Q: What is the target, and where does the binder sit on it?

A: It is a peptidase A2 domain-containing protein, possibly just one domain of it. The binder, an antibody Fv, is modelled against two helical stretches and the neighbouring loops and strands, a surface rich in lysine and glutamate.

Q: Here is the target sequence: MPSVTINSSDLEKEGPILEVQFLISSDLEKKYIEEKKAIPEPITVKSLIDTGASACVIKKEIPEALGLKPTGVTKINTPSSKDHECYHYFMRMLIPSHGLIYEGPFISAPLEGQEISSLIGRDVLKNGILIYIGYMNQFTFSLF

And the starting Fv: VH: QITLKESGPTLVKPTQTLTLTCTFSGFPDDFDLVIVSWIRQPPGKALEWLASILGKTQKTYNPSLKSRLTVTKDTSKNQVVLTMTNMDPVDTATYYCARIIYGVFQYWGQGTLVTVSS VL: DIQMTQSPSSLSTSVGDRVTITCRASQDISEYLAWYQQKPGKAPKLLIYDADILESGVASRFSGSGSGTDFTFTISSLQPEDVATYFCQQDFSTYWTFGQGTKLEIK

Structure prediction before any mutation:
Amino acid sequence: MPSVTINSSDLEKEGPILEVQFLISSDLEKKYIEEKKAIPEPITVKSLIDTGASACVIKKEIPEALGLKPTGVTKINTPSSKDHECYHYFMRMLIPSHGLIYEGPFISAPLEGQEISSLIGRDVLKNGILIYIGYMNQFTFSLF
Amino acid sequence: QITLKESGPTLVKPTQTLTLTCTFSGFPDDFDLVIVSWIRQPPGKALEWLASILGKTQKTYNPSLKSRLTVTKDTSKNQVVLTMTNMDPVDTATYYCARIIYGVFQYWGQGTLVTVSS
Amino acid sequence: DIQMTQSPSSLSTSVGDRVTITCRASQDISEYLAWYQQKPGKAPKLLIYDADILESGVASRFSGSGSGTDFTFTISSLQPEDVATYFCQQDFSTYWTFGQGTKLEIK
């Protein structure tokens, strides 16, 4: 069970952030290999661990840059919007610090006001431990 | 509402280096995550893809022109810069910048004609 | 290097006619082909991607078909505003290549 402790310069302001890589789905990769089509390189971004998010969220530019089409539509309510349609994508997220691959649906949504490009939600967190030590500017993240 | 605009010289002499700038405006997207490409079209001829850049470090170049091309991105200015060395009259073309989405060029600049002559 | 060859090079036909343009790839590119419209003095406009998927906001008279090496672009009923050059682009390789274009005119 990989467990990583990270020191932040300002945990209150930044939150618990990890570097992640996004890739096309394993099935699509297999299809491209069989067709001898070029496989897009992974996209590296910063992701915020967010216990308030029920599912993983990404900026739409990520799947767009990987050449992915939406696999469905999800409606969400925000403080300023009701029944806002968000496309979702089936893809892989690699968490290099933990050697973990998460494959599944990701909801595309705006992440305004933050320097991050994705959220790690409870669909990932349900398989792990998050220890947030605010006064030390430190967190520990473990995934099973 | 998203616009791309090419800028740079319209006349270049043979052997000189061409430098073109693509400026993005009116977009909500994270520019670091936008793939920008340069494509040229000689008068009356087919389009030819030149180079693409994602972020500051992921670059691809047309293999037949790779030794002459450099592409860079300045995210603070929402700009992508193409440099093409050793210009020749056969390089006379309209030069476009474009944004790739889903492997296709969905957004194009208006283009700038570059003439290479003595 | 994947070469894209279009046929015919030019076409002159009447309003209301069905228009067919073909594109041939030098190798199997599966369904990874797009069609563009370019009017004189303008940048290209995407019409169709993945051989047969119509881009949002594009008129339903435009369609595409094919896979492998042979692809077809169709205008079901030619309109006056469709006078343009049409060309294909392969997205099989990250070294994108384009067809030479088909110039469409009205008699």

How should I read the comparisons?

A: Every complex is a computed model, so each binding outcome is a prediction rather than a measurement. Each variant is built on and compared with the baseline, the best design so far. Numbering is sequential along each chain, with no antibody scheme.

Q: VL T94W replaces a CDR-L3 threonine that only grazes target Ala38. Is this variant predicted to bind more tightly than the baseline?

A: No, about as tightly. The tryptophan lies along target Ala38, Ile39, Pro40 and Glu41, but covering more of this loop brings no evident benefit. Threonine stays.

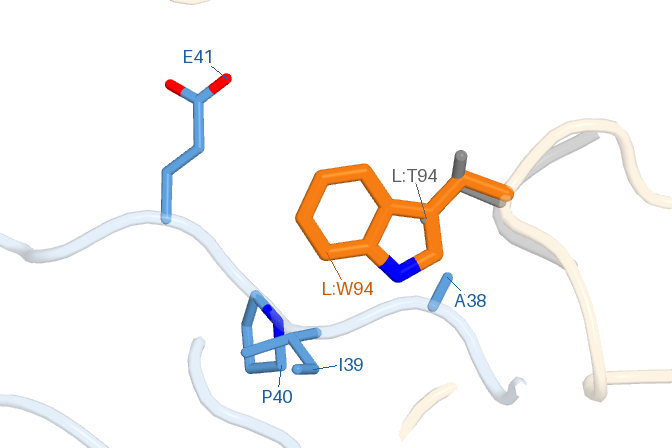
VL T94W beside target Ala38 to Glu41, with the old side chain gray, the new one orange and target residues blue. The close-ups each come from a single predicted structure, whose polar contacts are dashed; the text goes by what most predictions agree on, which may be fewer bonds.

Q: VL Glu31 forms a salt bridge with target Lys31 but sits near the like-charged target Glu35. Assume E31R is introduced. Is binding predicted to drop?

A: Yes, it is predicted to drop, and the variant cannot be placed reliably on the target. Arginine might suit Glu35, but turning attraction to Lys31 into repulsion probably costs more.

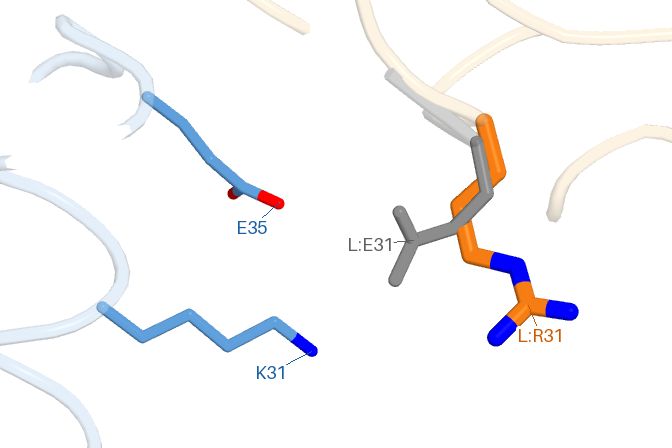
VL E31R with target Lys31 and Glu35.

Q: VH Gly103, in CDR-H3, brushes target Gly67. Does G103N enhance predicted binding?

A: Yes, it does, and this becomes the baseline. The asparagine only skims target Lys37 and Gly67, while VL Phe92 gains a backbone hydrogen bond to that lysine. The benefit may be indirect, since replacing a flexible glycine can steady a loop.

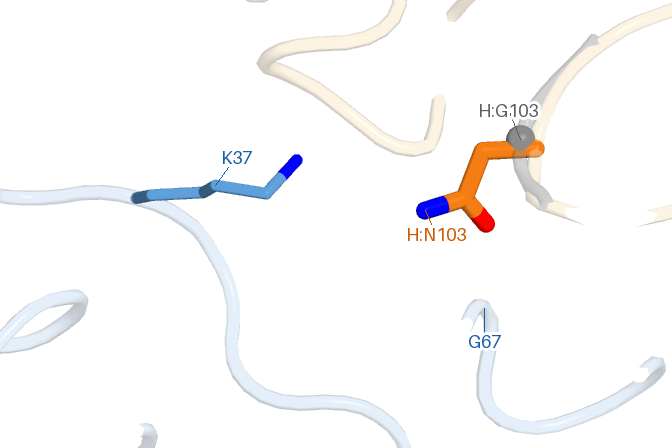
VH G103N with target Lys37 and Gly67.

Q: VH Leu33, in CDR-H1, rests against target Lys59 and Glu61. Does L33F make the Fv a less effective binder?

A: Yes, it is predicted to be less effective. Phenylalanine instead meets target Ile43, Val45, Ile62 and Ser117. Those mostly hydrophobic neighbours look suitable, but the larger ring may fit less well than leucine does against its own partners.

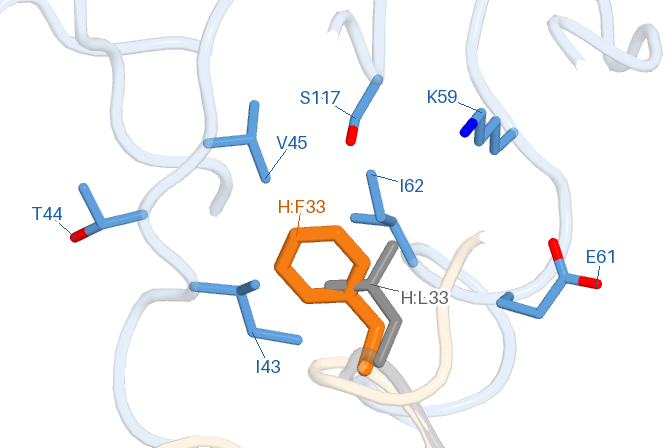
VH L33F among target Ile43, Val45, Lys59, Glu61, Ile62 and Ser117.

Q: VL Tyr32, in CDR-L1, hydrogen-bonds to target Glu35 and lies against both it and target Lys37. Quick check on Y32N: gain, loss, or wash?

A: A large predicted loss, with no dependable binding arrangement. Asparagine can form hydrogen bonds, but it is probably too short here and has no ring to lay against the lysine.

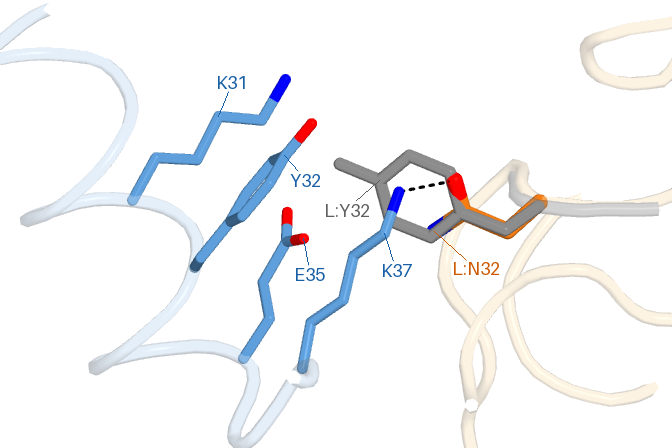
VL Y32N with target Lys31, Tyr32, Glu35 and Lys37.

Q: VH Ile101 leans on target Glu64. If we swap in I101R, does the binder hold on any differently?

A: Not really; the predicted hold is about the same. Arginine keeps the contact and adds a salt bridge to Glu64, perhaps offset by the cost of drawing charges out of water. Isoleucine stays.

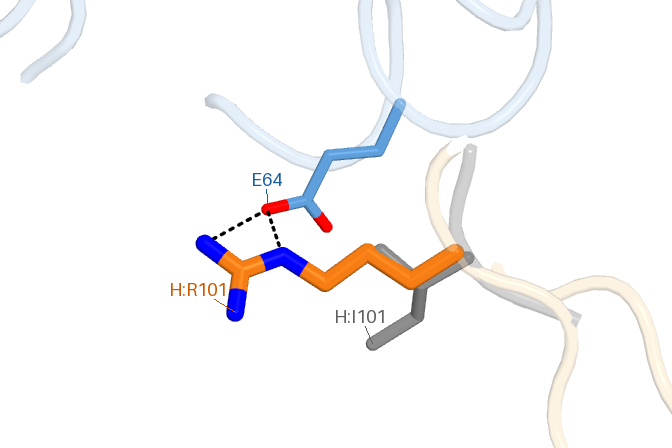
VH I101R with target Glu64.

Q: VH L33V and I101L together change the leucine against target Lys59 and Glu61 and the isoleucine against target Glu64. Does this variant bind more tightly than the baseline?

A: No, it is predicted to bind far less tightly, and its placement is uncertain. Both side chains remain hydrophobic, so reach and branching may matter, but the loss cannot be assigned to either substitution alone.

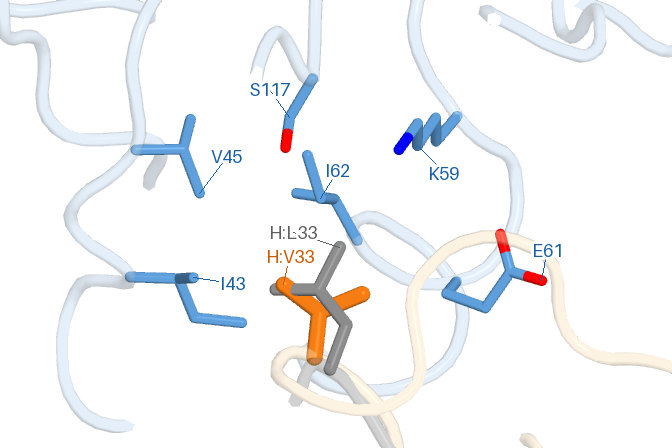
VH L33V among target Ile43, Val45, Lys59, Glu61 and Ile62.

Q: VL Ser30 hydrogen-bonds to target Glu35. Suppose S30L is introduced. Is binding predicted to drop?

A: Yes, sharply, and no trustworthy complex emerges. Leucine cannot supply the hydroxyl's hydrogen bond, and its nonpolar bulk probably sits poorly beside the glutamate.

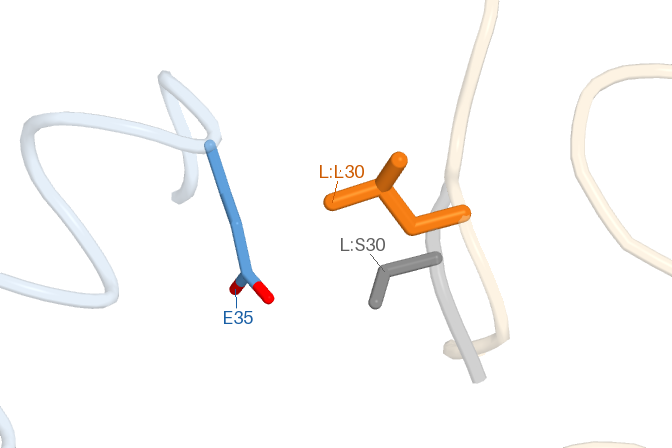
VL S30L with target Glu35.

Q: VH Asn103 lightly contacts target Lys37 and Gly67. Does N103Q enhance binding?

A: No, it reduces predicted binding. Glutamine grazes target Pro40, Leu66 and Gly67, while VH Gln58 trades its hydrogen bond to the target Pro42 backbone for one to target Glu41. The longer side chain may nudge the interface out of position.

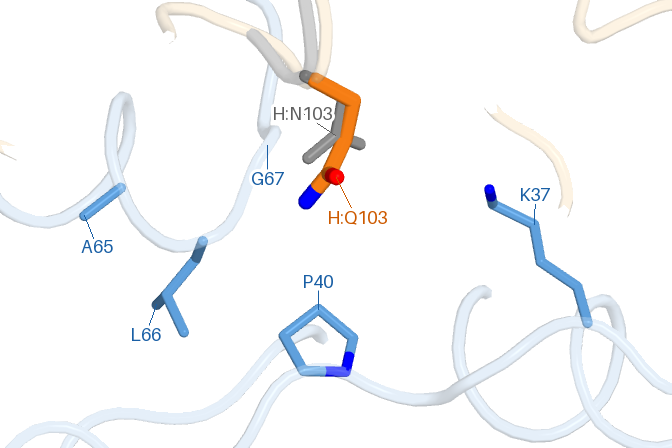
VH N103Q with target Lys37, Pro40, Leu66 and Gly67.

Q: VH Q58S and Y102F come as a pair. Gln58 bonds to the target Pro42 backbone. Tyr102 nestles against target Glu64, Leu68 and Lys69, with a backbone-to-backbone hydrogen bond to Glu64 and a hydrogen bond to target Tyr89. Does the pair make the binder less effective?

A: Yes, far less effective in the prediction, which gives no reliable docking geometry. Serine may fall short of Pro42, and phenylalanine lacks the hydroxyl that presumably engages Tyr89. Either or both could be responsible.

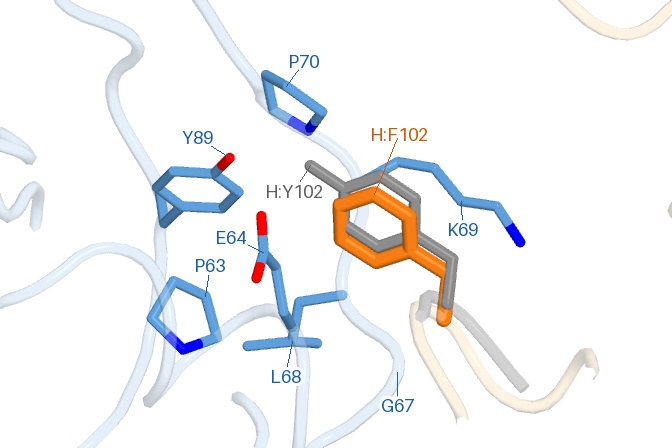
VH Y102F with target Glu64, Leu68, Lys69 and Tyr89.

Q: Neither VH Val104 nor VL Thr94 touches the target consistently in this baseline. VH V104E with VL T94K: gain, loss, or wash?

A: A large predicted gain, and both join the baseline. VH Glu104 makes no lasting contact, and VL Lys94 just reaches target Ala38. VL Phe92 exchanges its hydrogen bond to target Lys37 for a backbone-to-backbone one with Ala38, while VL Asp50 loses its salt bridge to target Lys69. The Fv may settle into a better position, but these contacts do not explain so large a gain or say which substitution matters.

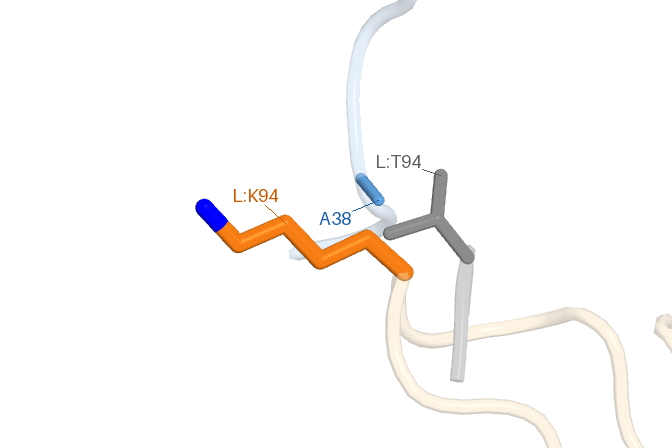
VL T94K with target Ala38.

Q: VL Tyr32 now lies against target Tyr32, Glu35 and Lys37, still hydrogen-bonded to Glu35. If we swap in Y32H, does the hold change?

A: Not really; predicted binding is much as before, so tyrosine stays. Histidine keeps the Glu35 bond and the Lys37 contact, though VH Asp29 loses a salt bridge to target Lys60. Given the asparagine result, a ring that can hydrogen-bond seems to be what counts.

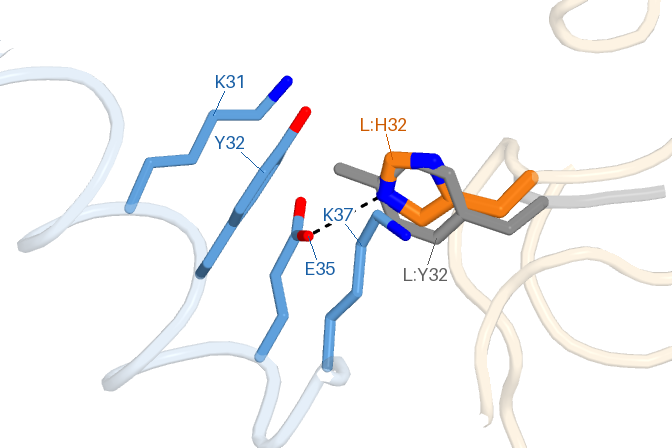
VL Y32H with target Lys31, Tyr32, Glu35 and Lys37.

Q: VH Ile100, in CDR-H3, has no persistent contact with the target. Does the I100V variant bind more tightly than the baseline?

A: No, it is expected to bind about as tightly and is not kept. Valine finds no regular partner on the target either, so the missing carbon probably matters little.

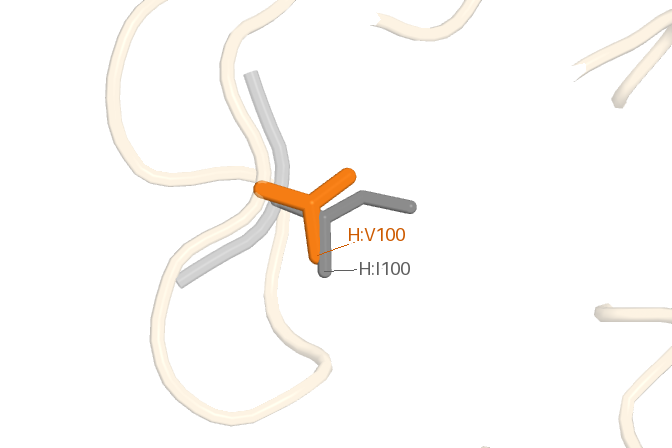
VH I100V, with no target residue close enough to draw.

Q: VH Asp29 forms a salt bridge with target Lys60 and presses against the like-charged target Glu61. With D29S, is binding predicted to drop?

A: No, it is predicted to stay roughly level, and aspartate remains. Serine merely brushes target Lys59. Losing an attraction and a repulsion together may even out.

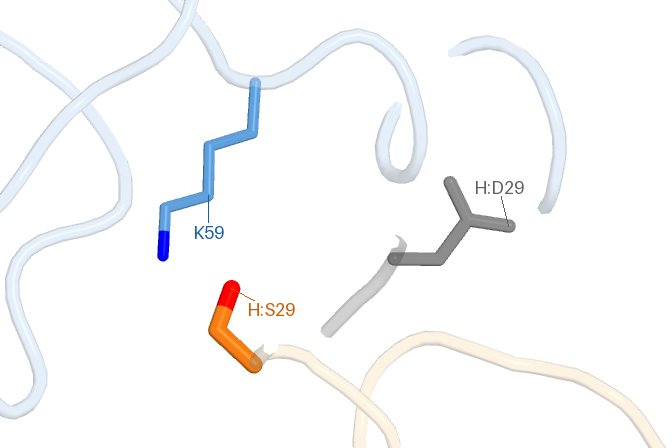
VH D29S near target Lys59, with the old binder laid onto the new pose.

Q: VH Pro28, in CDR-H1, makes no sustained target contact. Does P28D enhance binding?

A: Yes, it enhances predicted binding and enters the baseline. Aspartate has no steady target partner either, so contacts do not explain it. It might relax the loop or attract target Lys59 and Lys60 from a distance.

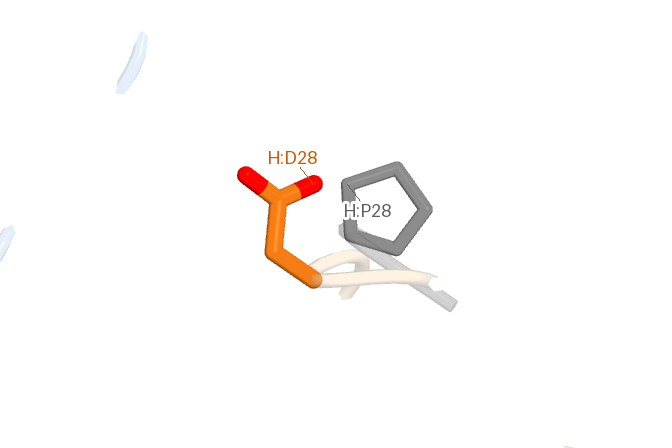
VH P28D, with no target residue near enough to show.

Q: VL Ser30 now only skims target Glu35, as VL Lys94 does target Ala38. Do S30R and K94V together make the binder less effective?

A: Yes, it is predicted to be far less effective, and the Fv docks differently. VL Arg30 has no consistent contact, while VL Val94 meets another patch, target Pro70, Gly72, Val73 and Tyr87. Either substitution might disfavor the earlier arrangement.

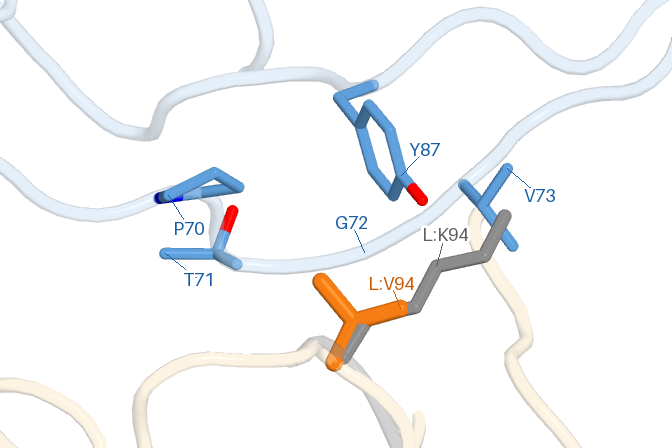
VL K94V with target Pro70, Gly72, Val73 and Tyr87, the old binder laid onto the new pose.

Q: Which design ranks best overall?

A: The one carrying VH P28D, G103N and V104E with VL T94K. It is predicted to bind far better than the start, and its interface is modelled with confidence.

Its sequence: VH: QITLKESGPTLVKPTQTLTLTCTFSGFDDDFDLVIVSWIRQPPGKALEWLASILGKTQKTYNPSLKSRLTVTKDTSKNQVVLTMTNMDPVDTATYYCARIIYNEFQYWGQGTLVTVSS VL: DIQMTQSPSSLSTSVGDRVTITCRASQDISEYLAWYQQKPGKAPKLLIYDADILESGVASRFSGSGSGTDFTFTISSLQPEDVATYFCQQDFSKYWTFGQGTKLEIK

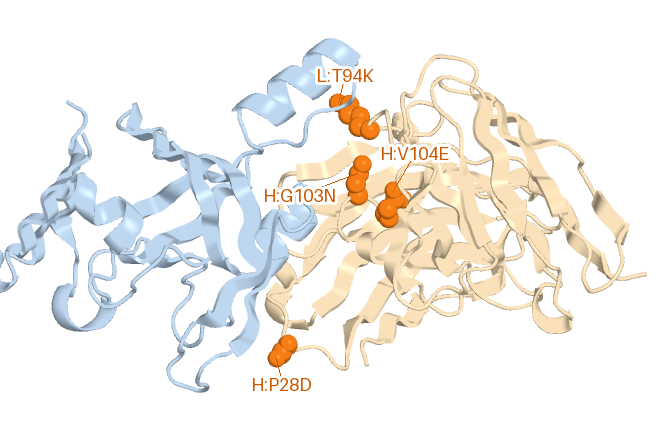
The whole final complex, with the target pale blue, the binder pale orange and side chains that differ from the start as orange spheres.

Q: So what does this target want from a binder?

A: Around target Lys59 to Lys69, the predictions favor aliphatic packing bordered by complementary charges. VH Leu33, Ile35, Leu54 and Ile101 supply the packing, though arginine also serves at 101, and VH Asp30 and Arg99 pair with target Lys59 and Glu64. VH Tyr102 and Gln58 add hydrogen bonds and are best not stripped of them together.

Around target Lys31 to Ala38, they favor a small polar residue at VL 30, an acid at VL 31 and a hydrogen-bonding ring at VL 32, with VL Asp91 and Phe92 holding the adjoining loop. Away from the main contacts, they favor aspartate at VH 28, asparagine at VH 103, and VH Glu104 combined with VL Lys94.

They argue against bulk at VL 30, charge reversal at VL 31, losing the ring at VL 32, an aromatic at VH 33 and a longer amide at VH 103. Extra surface contact or an added salt bridge does not by itself improve predicted binding.